Client: How does a binder grip a surface where greasy side chains lie among acidic ones? Covering the first is favorable, but burying the second is costly unless something replaces their water. My target is the SUKH-3 immunity protein of a toxin-antitoxin system from Actinomycetes, and my binder is a nanobody.

Target sequence: MEQDTRNGTAPLVRDVLPVLTAELVRLLEEEGERELAICAHDLRIVADCGCGDDFCQSFYTEPRPHGPYGPGHRNVCLVVDRGYLILDVVHGRIMFVEVLDRPELRPALTAALAAARAAASPTPPTGAEA

Starting nanobody: EVQLVESGGGLVQPGGSLRLSCAASGFIFRYFHMGWFRQAPGQEREFVALISSSGDSTDYSDSAKGRFTISRDNAKNTVYLQMNSLKPEDTGVYFCAAIAVSHWNTDESYFAYWGQGTQVTVSS

The two are predicted to dock like this:
């Protein structure tokens, strides 16, 4: 199924943004968020934030919600030396990684999202076959 | 260190006005939408008003529409709530809160930073 393939083959954050992954794991452990720190090793880049602001390099690590996250949602603010790292967490699952003022991450993030879309539909139908 | 410090609360008679201020420090103000929430004794905290990071867009609760105006001054890192035609039902602690620009949402669980609140009391 394309949806399962796209989600199951979405790029791993640790492969695309290894420095960010190490930072997330370390900061979550420092905050006492041991279970989230374990989950942070396996996050996938599912979709960009769609906001368009040049200071925003945020991305979804689970499929976009259809509305508010609802009960069990909490915001986890991580203290960083540069920029901002803020997580949306629902019942222990990291749903969204807010990354502000980290423009150096944008090229890798963009390429990862493009590669994931291409892998989900590697050969779109063309008129040549007809 | 992030700080949101509210001021301007107090005791006012019904029909009166108050202007609340919230001074923000420790974060880049323009990266955040700003909001006001309030909590009456024995009630859950409720949304009052939201203003976009640029100041160009706003949202209000049904109870605030037409009486309250949210504004912000990005040069002073300050958000304001002008409250007119105050009613006893407006009594409560008013909180300033910040939400990162990737989210436009009135649910309190989306807001990353919160002030300590300022008391507003509307009684004769």
């Amino acid at each position: 199924m394309e949806q399962d393939t796209r989600n199951g083959t979405a790029p791993l954050v640790r492969d695309v943004l290894p420095v960010l992954t190490a930072e997330l794991v370390r900061l979550l452990e420092e905050e006492g968020e041991r279970e989230l720190a374990i989950c942070a090793h396996d996050l996938r880049i599912v979709a960009d934030c769609g906001c368009g602001d040049d200071f925003c390099q945020s991305f979804y690590t689970e499929p976009r919600p259809h509305g508010p996250y609802g009960p069990g949602h909490r915001n986890v603010c991580l203290v960083v030396d540069r920029g901002y790292l803020i997580l949306d967490v629902v019942h222990g699952r990291i749903m969204f990684v807010e990354v502000l003022d980290r423009p150096e991450l944008r090229p890798a993030l963009t390429a990862a999202l493009a590669a994931a879309r291409a892998a989900a539909s590697p050969t779109p139908p063309t008129g040549a076959e007809a | 260190e992030v700080q949101l410090v509210e001021s301007g609360g107090g005791l006012v008679q019904p029909g009166g006005s108050l202007r609340l201020s919230c001074a923000a420090s420790g974060f880049i103000f323009r990266y955040f939408h700003m909001g006001w929430f309030r909590q009456a004794p024995g009630q859950e905290r409720e949304f009052v008003a939201l203003i976009s990071s640029s100041g160009d867009s706003t949202d209000y609760s049904d109870s605030a529409k037409g009486r309250f105006t949210i504004s912000r001054d990005n040069a002073k890192n300050t958000v304001y709530l002008q409250m007119n035609s105050l009613k006893p039902e407006d009594t409560g602690v008013y909180f300033c809160a910040a939400i990162a620009v990737s989210h436009w949402n009135t649910d309190e669980s989306y807001f990353a930073y919160w002030g300590q609140g300022t008391q507003v009391t509307v009684s004769s």

Consultant: All the structures and binding effects here are computed, not measured. Numbering runs sequentially along each chain, without an antibody scheme.

In the starting model, the binder's CDR1 loop gathers Phe27, Ile28, Tyr31 and Phe32 around target Tyr84. Its CDR3 loop meets the acids, with Ser102 hydrogen bonding to target Glu98 and His103 to target Asp88, while Ser109 and Tyr110 lie against target His73.

Client: The first trial changes binder Phe32 to Met and His103 to Tyr. Is predicted binding stronger or weaker?

Consultant: Much weaker, with no reliable bound structure. Phe32 normally rests on target Tyr84 and Leu100, and His103 bonds to target Asp88 beside Phe96. Losing a flat ring or enlarging the acid's partner could each be responsible. The start remains the working design.

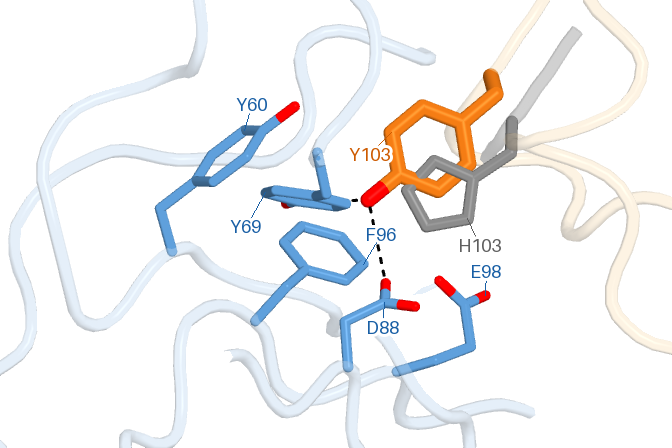
Binder His103 to Tyr, with the old side chain gray, the new one orange, and target residues including Asp88 and Phe96 blue. These views use one predicted model apiece and draw its polar contacts as dashes; the text counts only contacts that most of the models share.

Client: How do Tyr31 to His and Tyr113 to Arg affect the bound state?

Consultant: It is predicted to be greatly destabilised. Tyr31 touches target Phe55, Tyr84 and Leu100 and hydrogen bonds to Asp101, while binder Tyr113 grazes target Cys77, Tyr84 and Ile86. Both edits bring polarity to largely nonpolar surroundings, a plausible cost, though the variant cannot be placed with confidence.

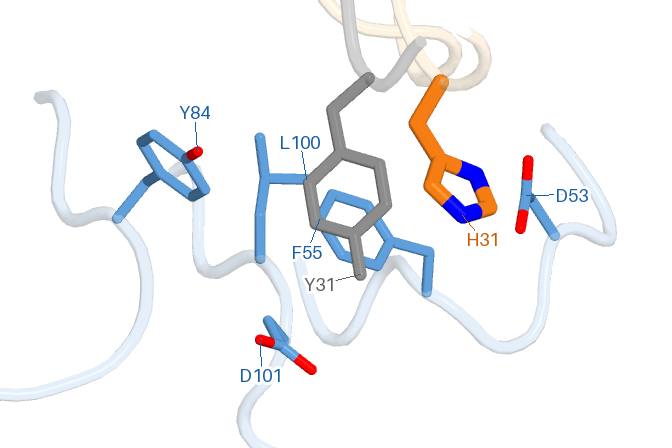
Binder Tyr31 to His, with target Phe55, Tyr84, Leu100 and Asp101.

Client: Could Phe32 to Leu alone give a tighter hold?

Consultant: No, the predicted hold is looser, and the docking is uncertain. Leucine is still hydrophobic, so I infer that target Tyr84 and Leu100 suit a broad aromatic face better than a branched chain.

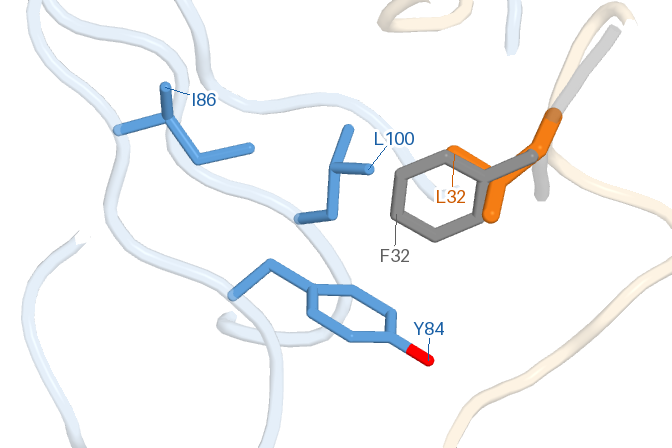
Binder Phe32 to Leu, with target Tyr84, Ile86 and Leu100.

Client: Are Ser102 to Leu and Asp107 to Ile positive, negative or null for affinity?

Consultant: Strongly negative, by prediction, and no dependable complex emerges. Ser102 sits against target Phe96 and offers Glu98 a hydroxyl, which leucine replaces with nonpolar bulk. Binder Asp107 only brushes target Pro68, but its edit may contribute too.

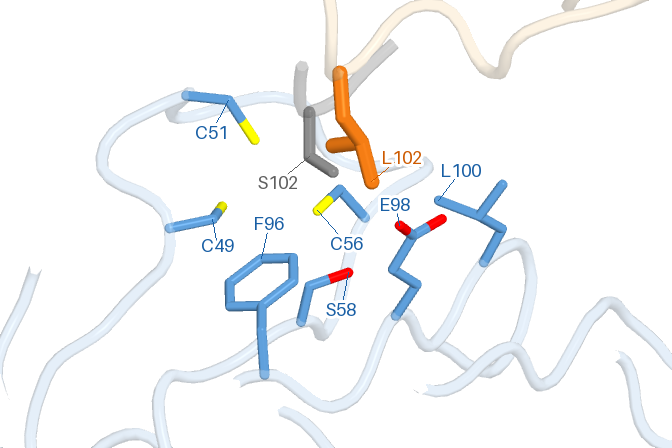
Binder Ser102 to Leu, with target Ser58, Phe96 and Glu98.

Client: Is Ser109 to Asn tolerated without loss of affinity?

Consultant: Yes, and predicted affinity even improves. Asparagine stays against target His73 but gives up serine's hydrogen bond to it, while binder Ala112 gains contact with target Ile86. The loop may settle differently, though the contacts do not fully explain the gain. Asn109 enters the working design.

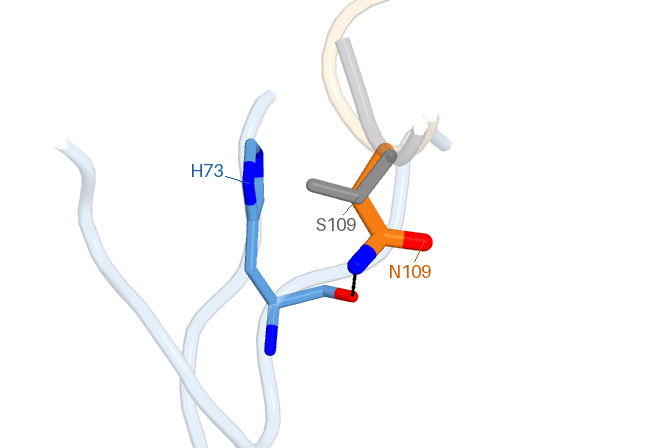
Binder Ser109 to Asn, with target His73.

Client: Does Ser102 to His bind worse than that working design?

Consultant: Yes, far worse in the prediction. Histidine keeps serine's contacts with target Cys49 and Phe96 but loses the hydrogen bond to Glu98, and binder His103 comes off target Phe96. Being polar is apparently insufficient here, and the ring may crowd its neighbour.

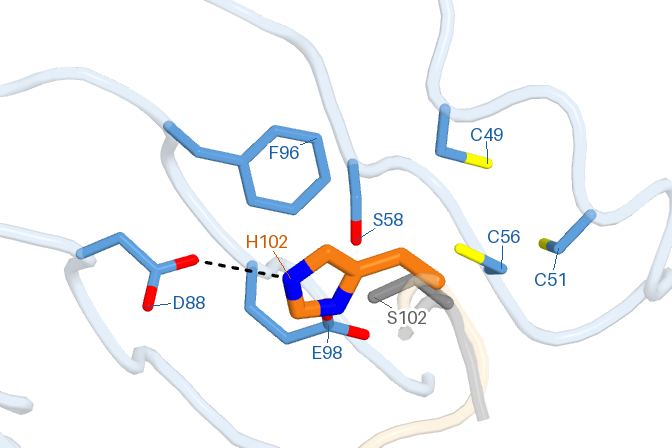
Binder Ser102 to His, with target Cys49, Phe96 and Glu98.

Client: Stronger or weaker for Ser102 to Tyr with Tyr110 to Trp?

Consultant: Predicted binding is much weaker, with no trustworthy arrangement. Tyrosine holds its hydroxyl much farther out than serine, probably too far for target Glu98. Tryptophan also removes the hydroxyl available to binder Tyr110 for its bond to the backbone of target Tyr69. The two costs cannot be separated.

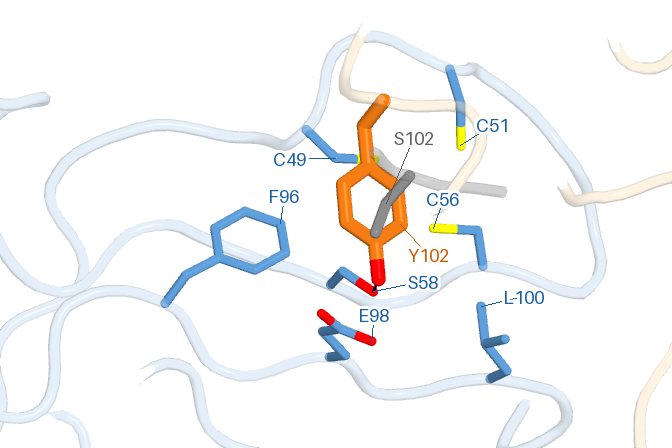
Binder Ser102 to Tyr, with target Cys49, Phe96 and Glu98.

Client: What do Ala100 to Lys and Phe111 to Thr do to the bound state?

Consultant: They sharply destabilise it in the model. Binder Ala100 lies against target Glu98, and binder Phe111 just reaches target Asn75. Lysine could in principle pair with the acid, but no credible structure supports that. It may be too long, or the loop may need Phe111 for its shape.

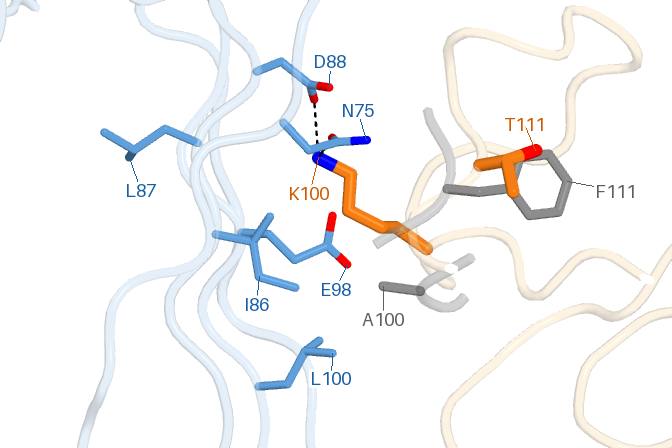
Binder Ala100 to Lys and Phe111 to Thr, with target Asn75, Ile86 and Glu98.

Client: Could Ile28 to Leu with Tyr110 to Arg tighten the hold?

Consultant: No, a far looser hold is expected, and the new contacts are unresolved. Ile28 has a backbone hydrogen bond with target Tyr84, which leucine could in principle keep. Tyr110 lies along target Tyr69 and His73, where flexible, charged arginine may be a poor substitute, although neither edit is isolated.

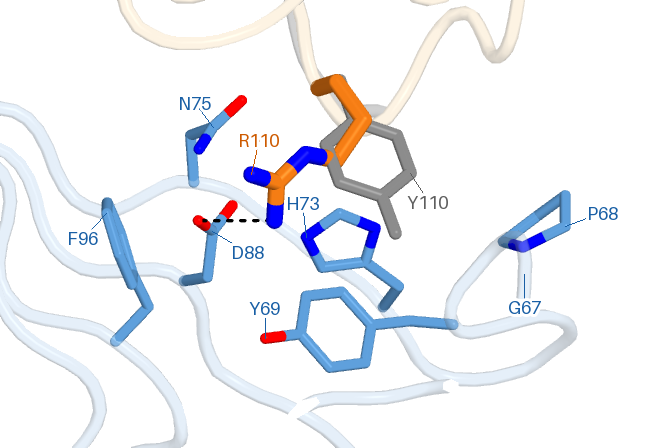
Binder Tyr110 to Arg, with target Pro68, Tyr69 and His73.

Client: How would you rate Ser102 to Trp for affinity?

Consultant: Strongly negative, according to a prediction that finds no convincing fit. Leucine, histidine, tyrosine and tryptophan are all larger than serine, and every design carrying one here falls far behind. That suggests little room beside target Phe96 and Glu98.

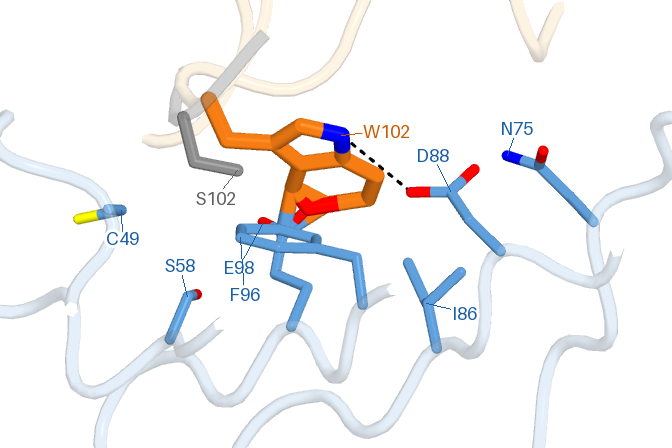
Binder Ser102 to Trp, with target Cys49, Ser58, Phe96 and Glu98.

Client: Are Tyr31 to Phe and His103 to Lys tolerated together?

Consultant: No, predicted affinity drops. Phe31 retains the packing on target Phe55, Tyr84, Leu100 and Asp101. Lys103 still touches target Phe96 and replaces histidine's hydrogen bond to Asp88 with salt bridges to Asp88 and Glu98. These contacts do not explain the loss. Stripping water from the charges may cost more than pairing returns, or the Tyr31 hydroxyl may matter.

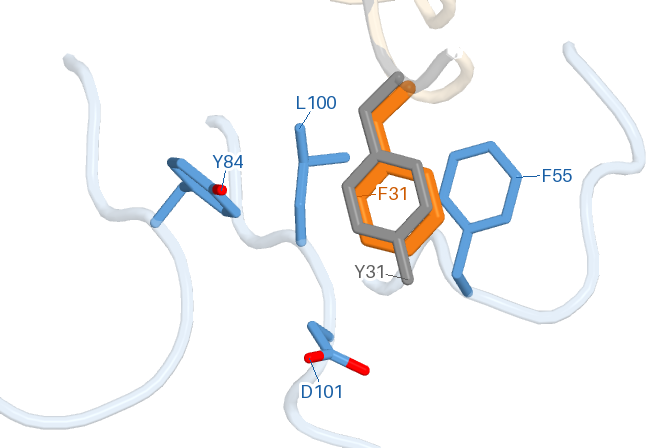
Binder Tyr31 to Phe, with target Phe55, Tyr84, Leu100 and Asp101.

Client: Is Tyr113 to Ile worse at binding than the working design?

Consultant: Yes, it is computed to be far worse. Tyrosine only skims target Cys77, Tyr84 and Ile86, and isoleucine makes no lasting contact. So little lost contact hardly accounts for the result; perhaps the ring supports the binder's own loop.

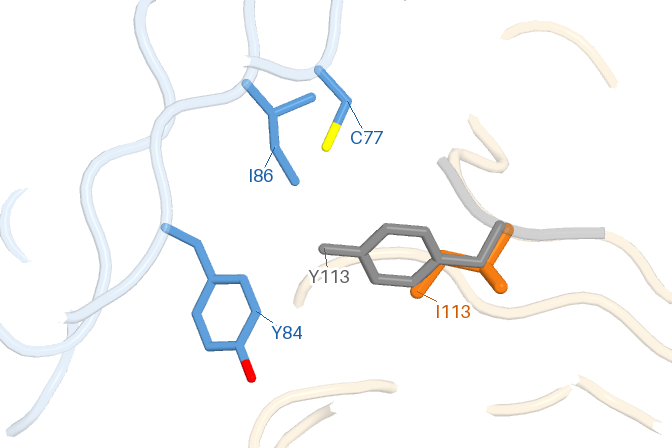
Binder Tyr113 to Ile, with target Cys77, Tyr84 and Ile86.

Client: Which word fits Ile28 to Thr with Ala112 to Val, stronger or weaker?

Consultant: Stronger, by a large predicted margin. Thr28 keeps the backbone bond with target Tyr84 and adds packing and further hydrogen bonding there. Val112 extends alanine's contact with target Ile86 to Asn75, and binder Asn109 and Phe111 gain backbone hydrogen bonds with that same asparagine.

Threonine supplies a compact polar partner, while valine adds nonpolar surface and favors an extended backbone, which may suit the target strand alongside. Neither can take the credit alone, and both join the working design.

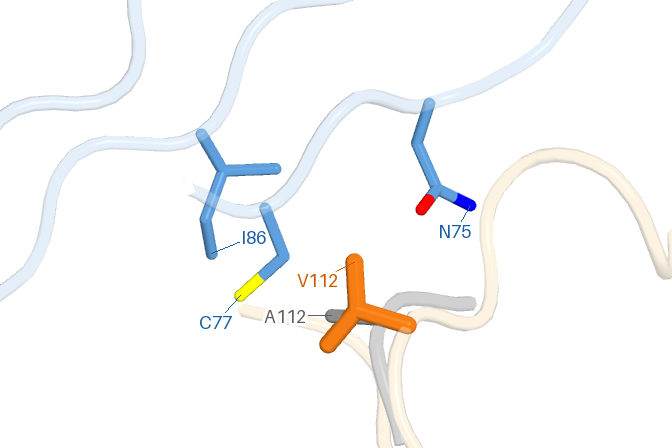
Binder Ala112 to Val, with target Asn75, Cys77 and Ile86.

Client: How would you characterise the effect of Tyr110 to Ile on the bound state?

Consultant: The modelled complex is greatly destabilised. Tyrosine spans target Pro68, Tyr69 and His73 and bonds to the Tyr69 backbone, whereas isoleucine reaches only His73. Binder Asn109 also leaves that histidine, and a new contact between binder Val101 and target Cys56 does not compensate. The site seems to need tyrosine's reach and polar tip.

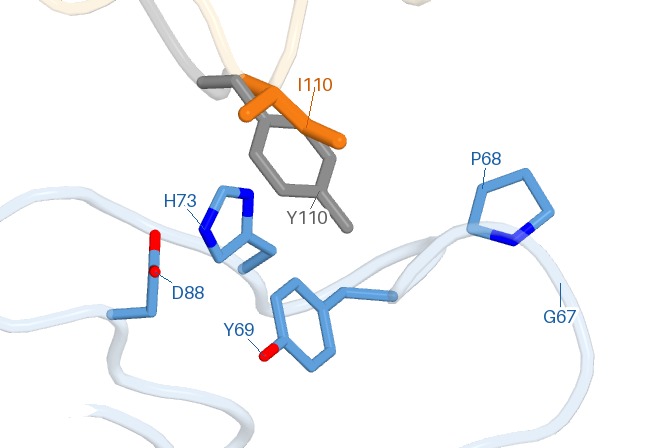
Binder Tyr110 to Ile, with target Pro68, Tyr69 and His73.

Client: Might Ala100 to Ser with Tyr110 to Phe hold more tightly?

Consultant: No, the computed hold is looser, even though binder Ser100 gains a hydrogen bond to target Glu98 and binder Ser102 gains one to target Ser58. Phe110 touches target Tyr69, His73 and Asp88, but loses Pro68 and the bond to the Tyr69 backbone. The missing hydroxyl or the extra bulk at binder position 100 could outweigh the new bonds.

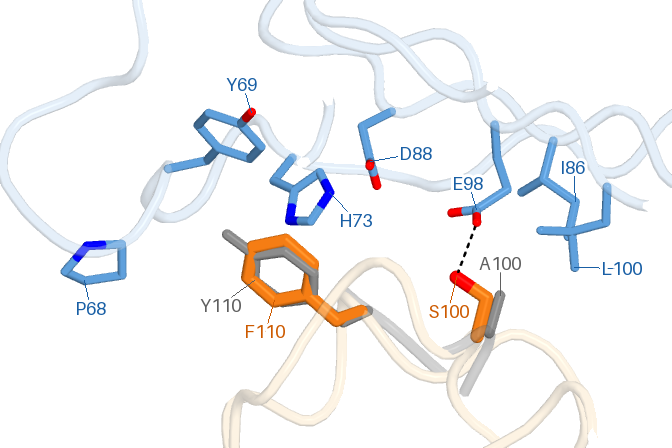
Binder Tyr110 to Phe and Ala100 to Ser, with target Tyr69, His73, Asp88 and Glu98.

Client: Positive, negative or null for Ala100 to Gly?

Consultant: Positive for predicted affinity. Glycine gives up most of alanine's contact with target Glu98, but binder Val101 and Ser102 gain backbone hydrogen bonds to that acid, and Ser102 also bonds to target Ser58. Removing the methyl group probably lets the loop bend or approach so that its backbone can meet the acid. Gly100 is carried forward.

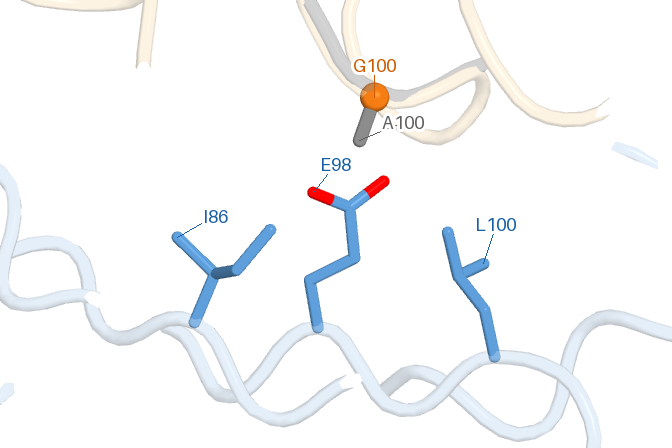
Binder Ala100 to Gly, with target Ile86, Glu98 and Leu100.

Client: Does the working design tolerate Gly100 to Tyr?

Consultant: No, a large loss of affinity is predicted, with no well-defined placement. Glycine scarcely touches target Glu98, but that need not mean there is a cavity to fill. A bulky ring probably obstructs the approach of the neighbouring backbone.

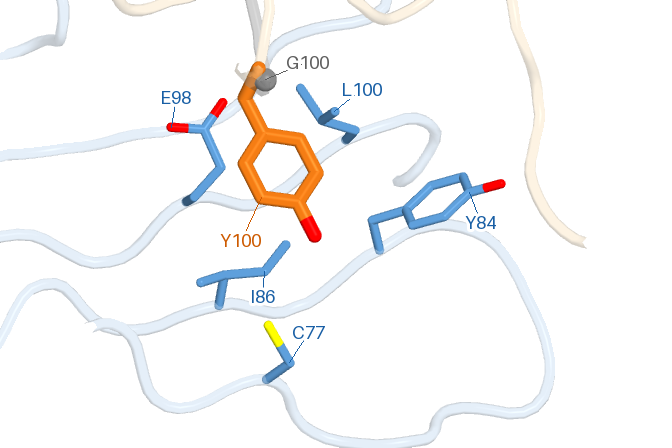
Binder Gly100 to Tyr, with target Tyr84, Ile86, Glu98 and Leu100.

Client: Is Asn109 to Glu with Tyr110 to Asn worse than the working design?

Consultant: Yes, predicted binding is far worse. Glu109 keeps the backbone bond with target Asn75 but leaves His73, and Asn110 makes only glancing contacts where tyrosine packs and bonds. Binder His103 and Tyr113 also lose packing on target Asp88 and Cys77, respectively. Losing the ring fits the other results at position 110, though the added charge may contribute.

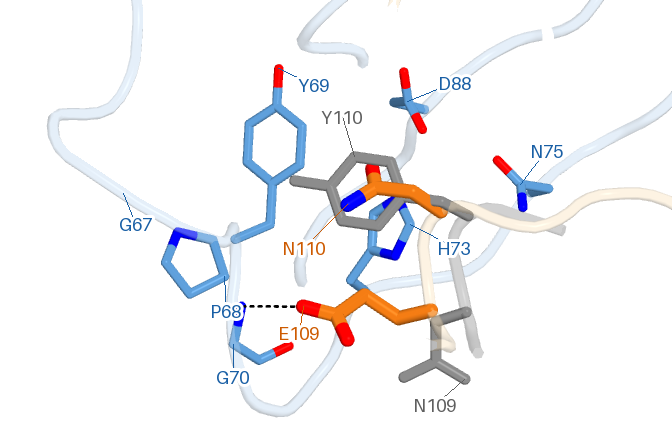
Binder Tyr110 to Asn and Asn109 to Glu, with target Tyr69, His73, Asn75 and Asp88.

Client: Which design comes out best overall?

Consultant: The one combining Ile28 to Thr, Ala100 to Gly, Ser109 to Asn and Ala112 to Val. It is predicted to bind far better than the start, with a confidently modelled interface.

Final nanobody: EVQLVESGGGLVQPGGSLRLSCAASGFTFRYFHMGWFRQAPGQEREFVALISSSGDSTDYSDSAKGRFTISRDNAKNTVYLQMNSLKPEDTGVYFCAAIGVSHWNTDENYFVYWGQGTQVTVSS

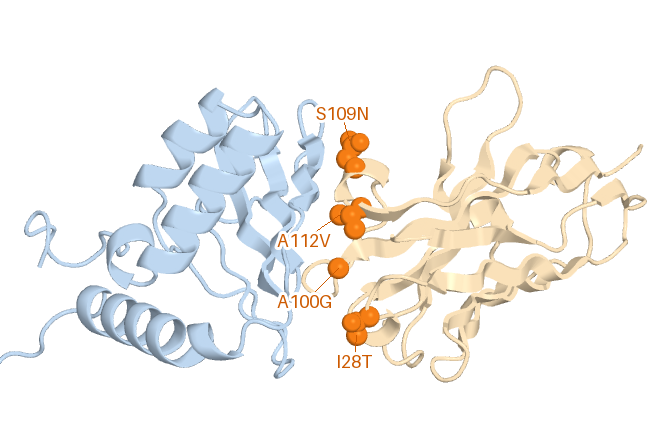
The whole final complex, with the target pale blue, the binder pale orange and the side chains that differ from the start as orange spheres.

Client: So what does this target want from a binder?

Consultant: In CDR1, the predictions favor aromatic Phe27, Tyr31 and Phe32 around target Tyr84, with Thr28 as a polar partner. In CDR3, they favor glycine at 100 and a small hydroxyl at 102, so that backbone and side chain together satisfy target Glu98, with His103 serving target Asp88 and Phe96. They also favor Tyr110 against the target loop at Pro68 and Tyr69, Asn109 and compact Val112 along the strand bearing target Asn75, and keeping Tyr113 despite its modest contact.

They argue against bulk at binder positions 100 and 102, and against trading the rings at 32, 110 or 113 for branched chains. Nor do they reward every added salt bridge or hydrogen bond. Beside this target's acids, they favor a close-fitting loop with compact polar groups.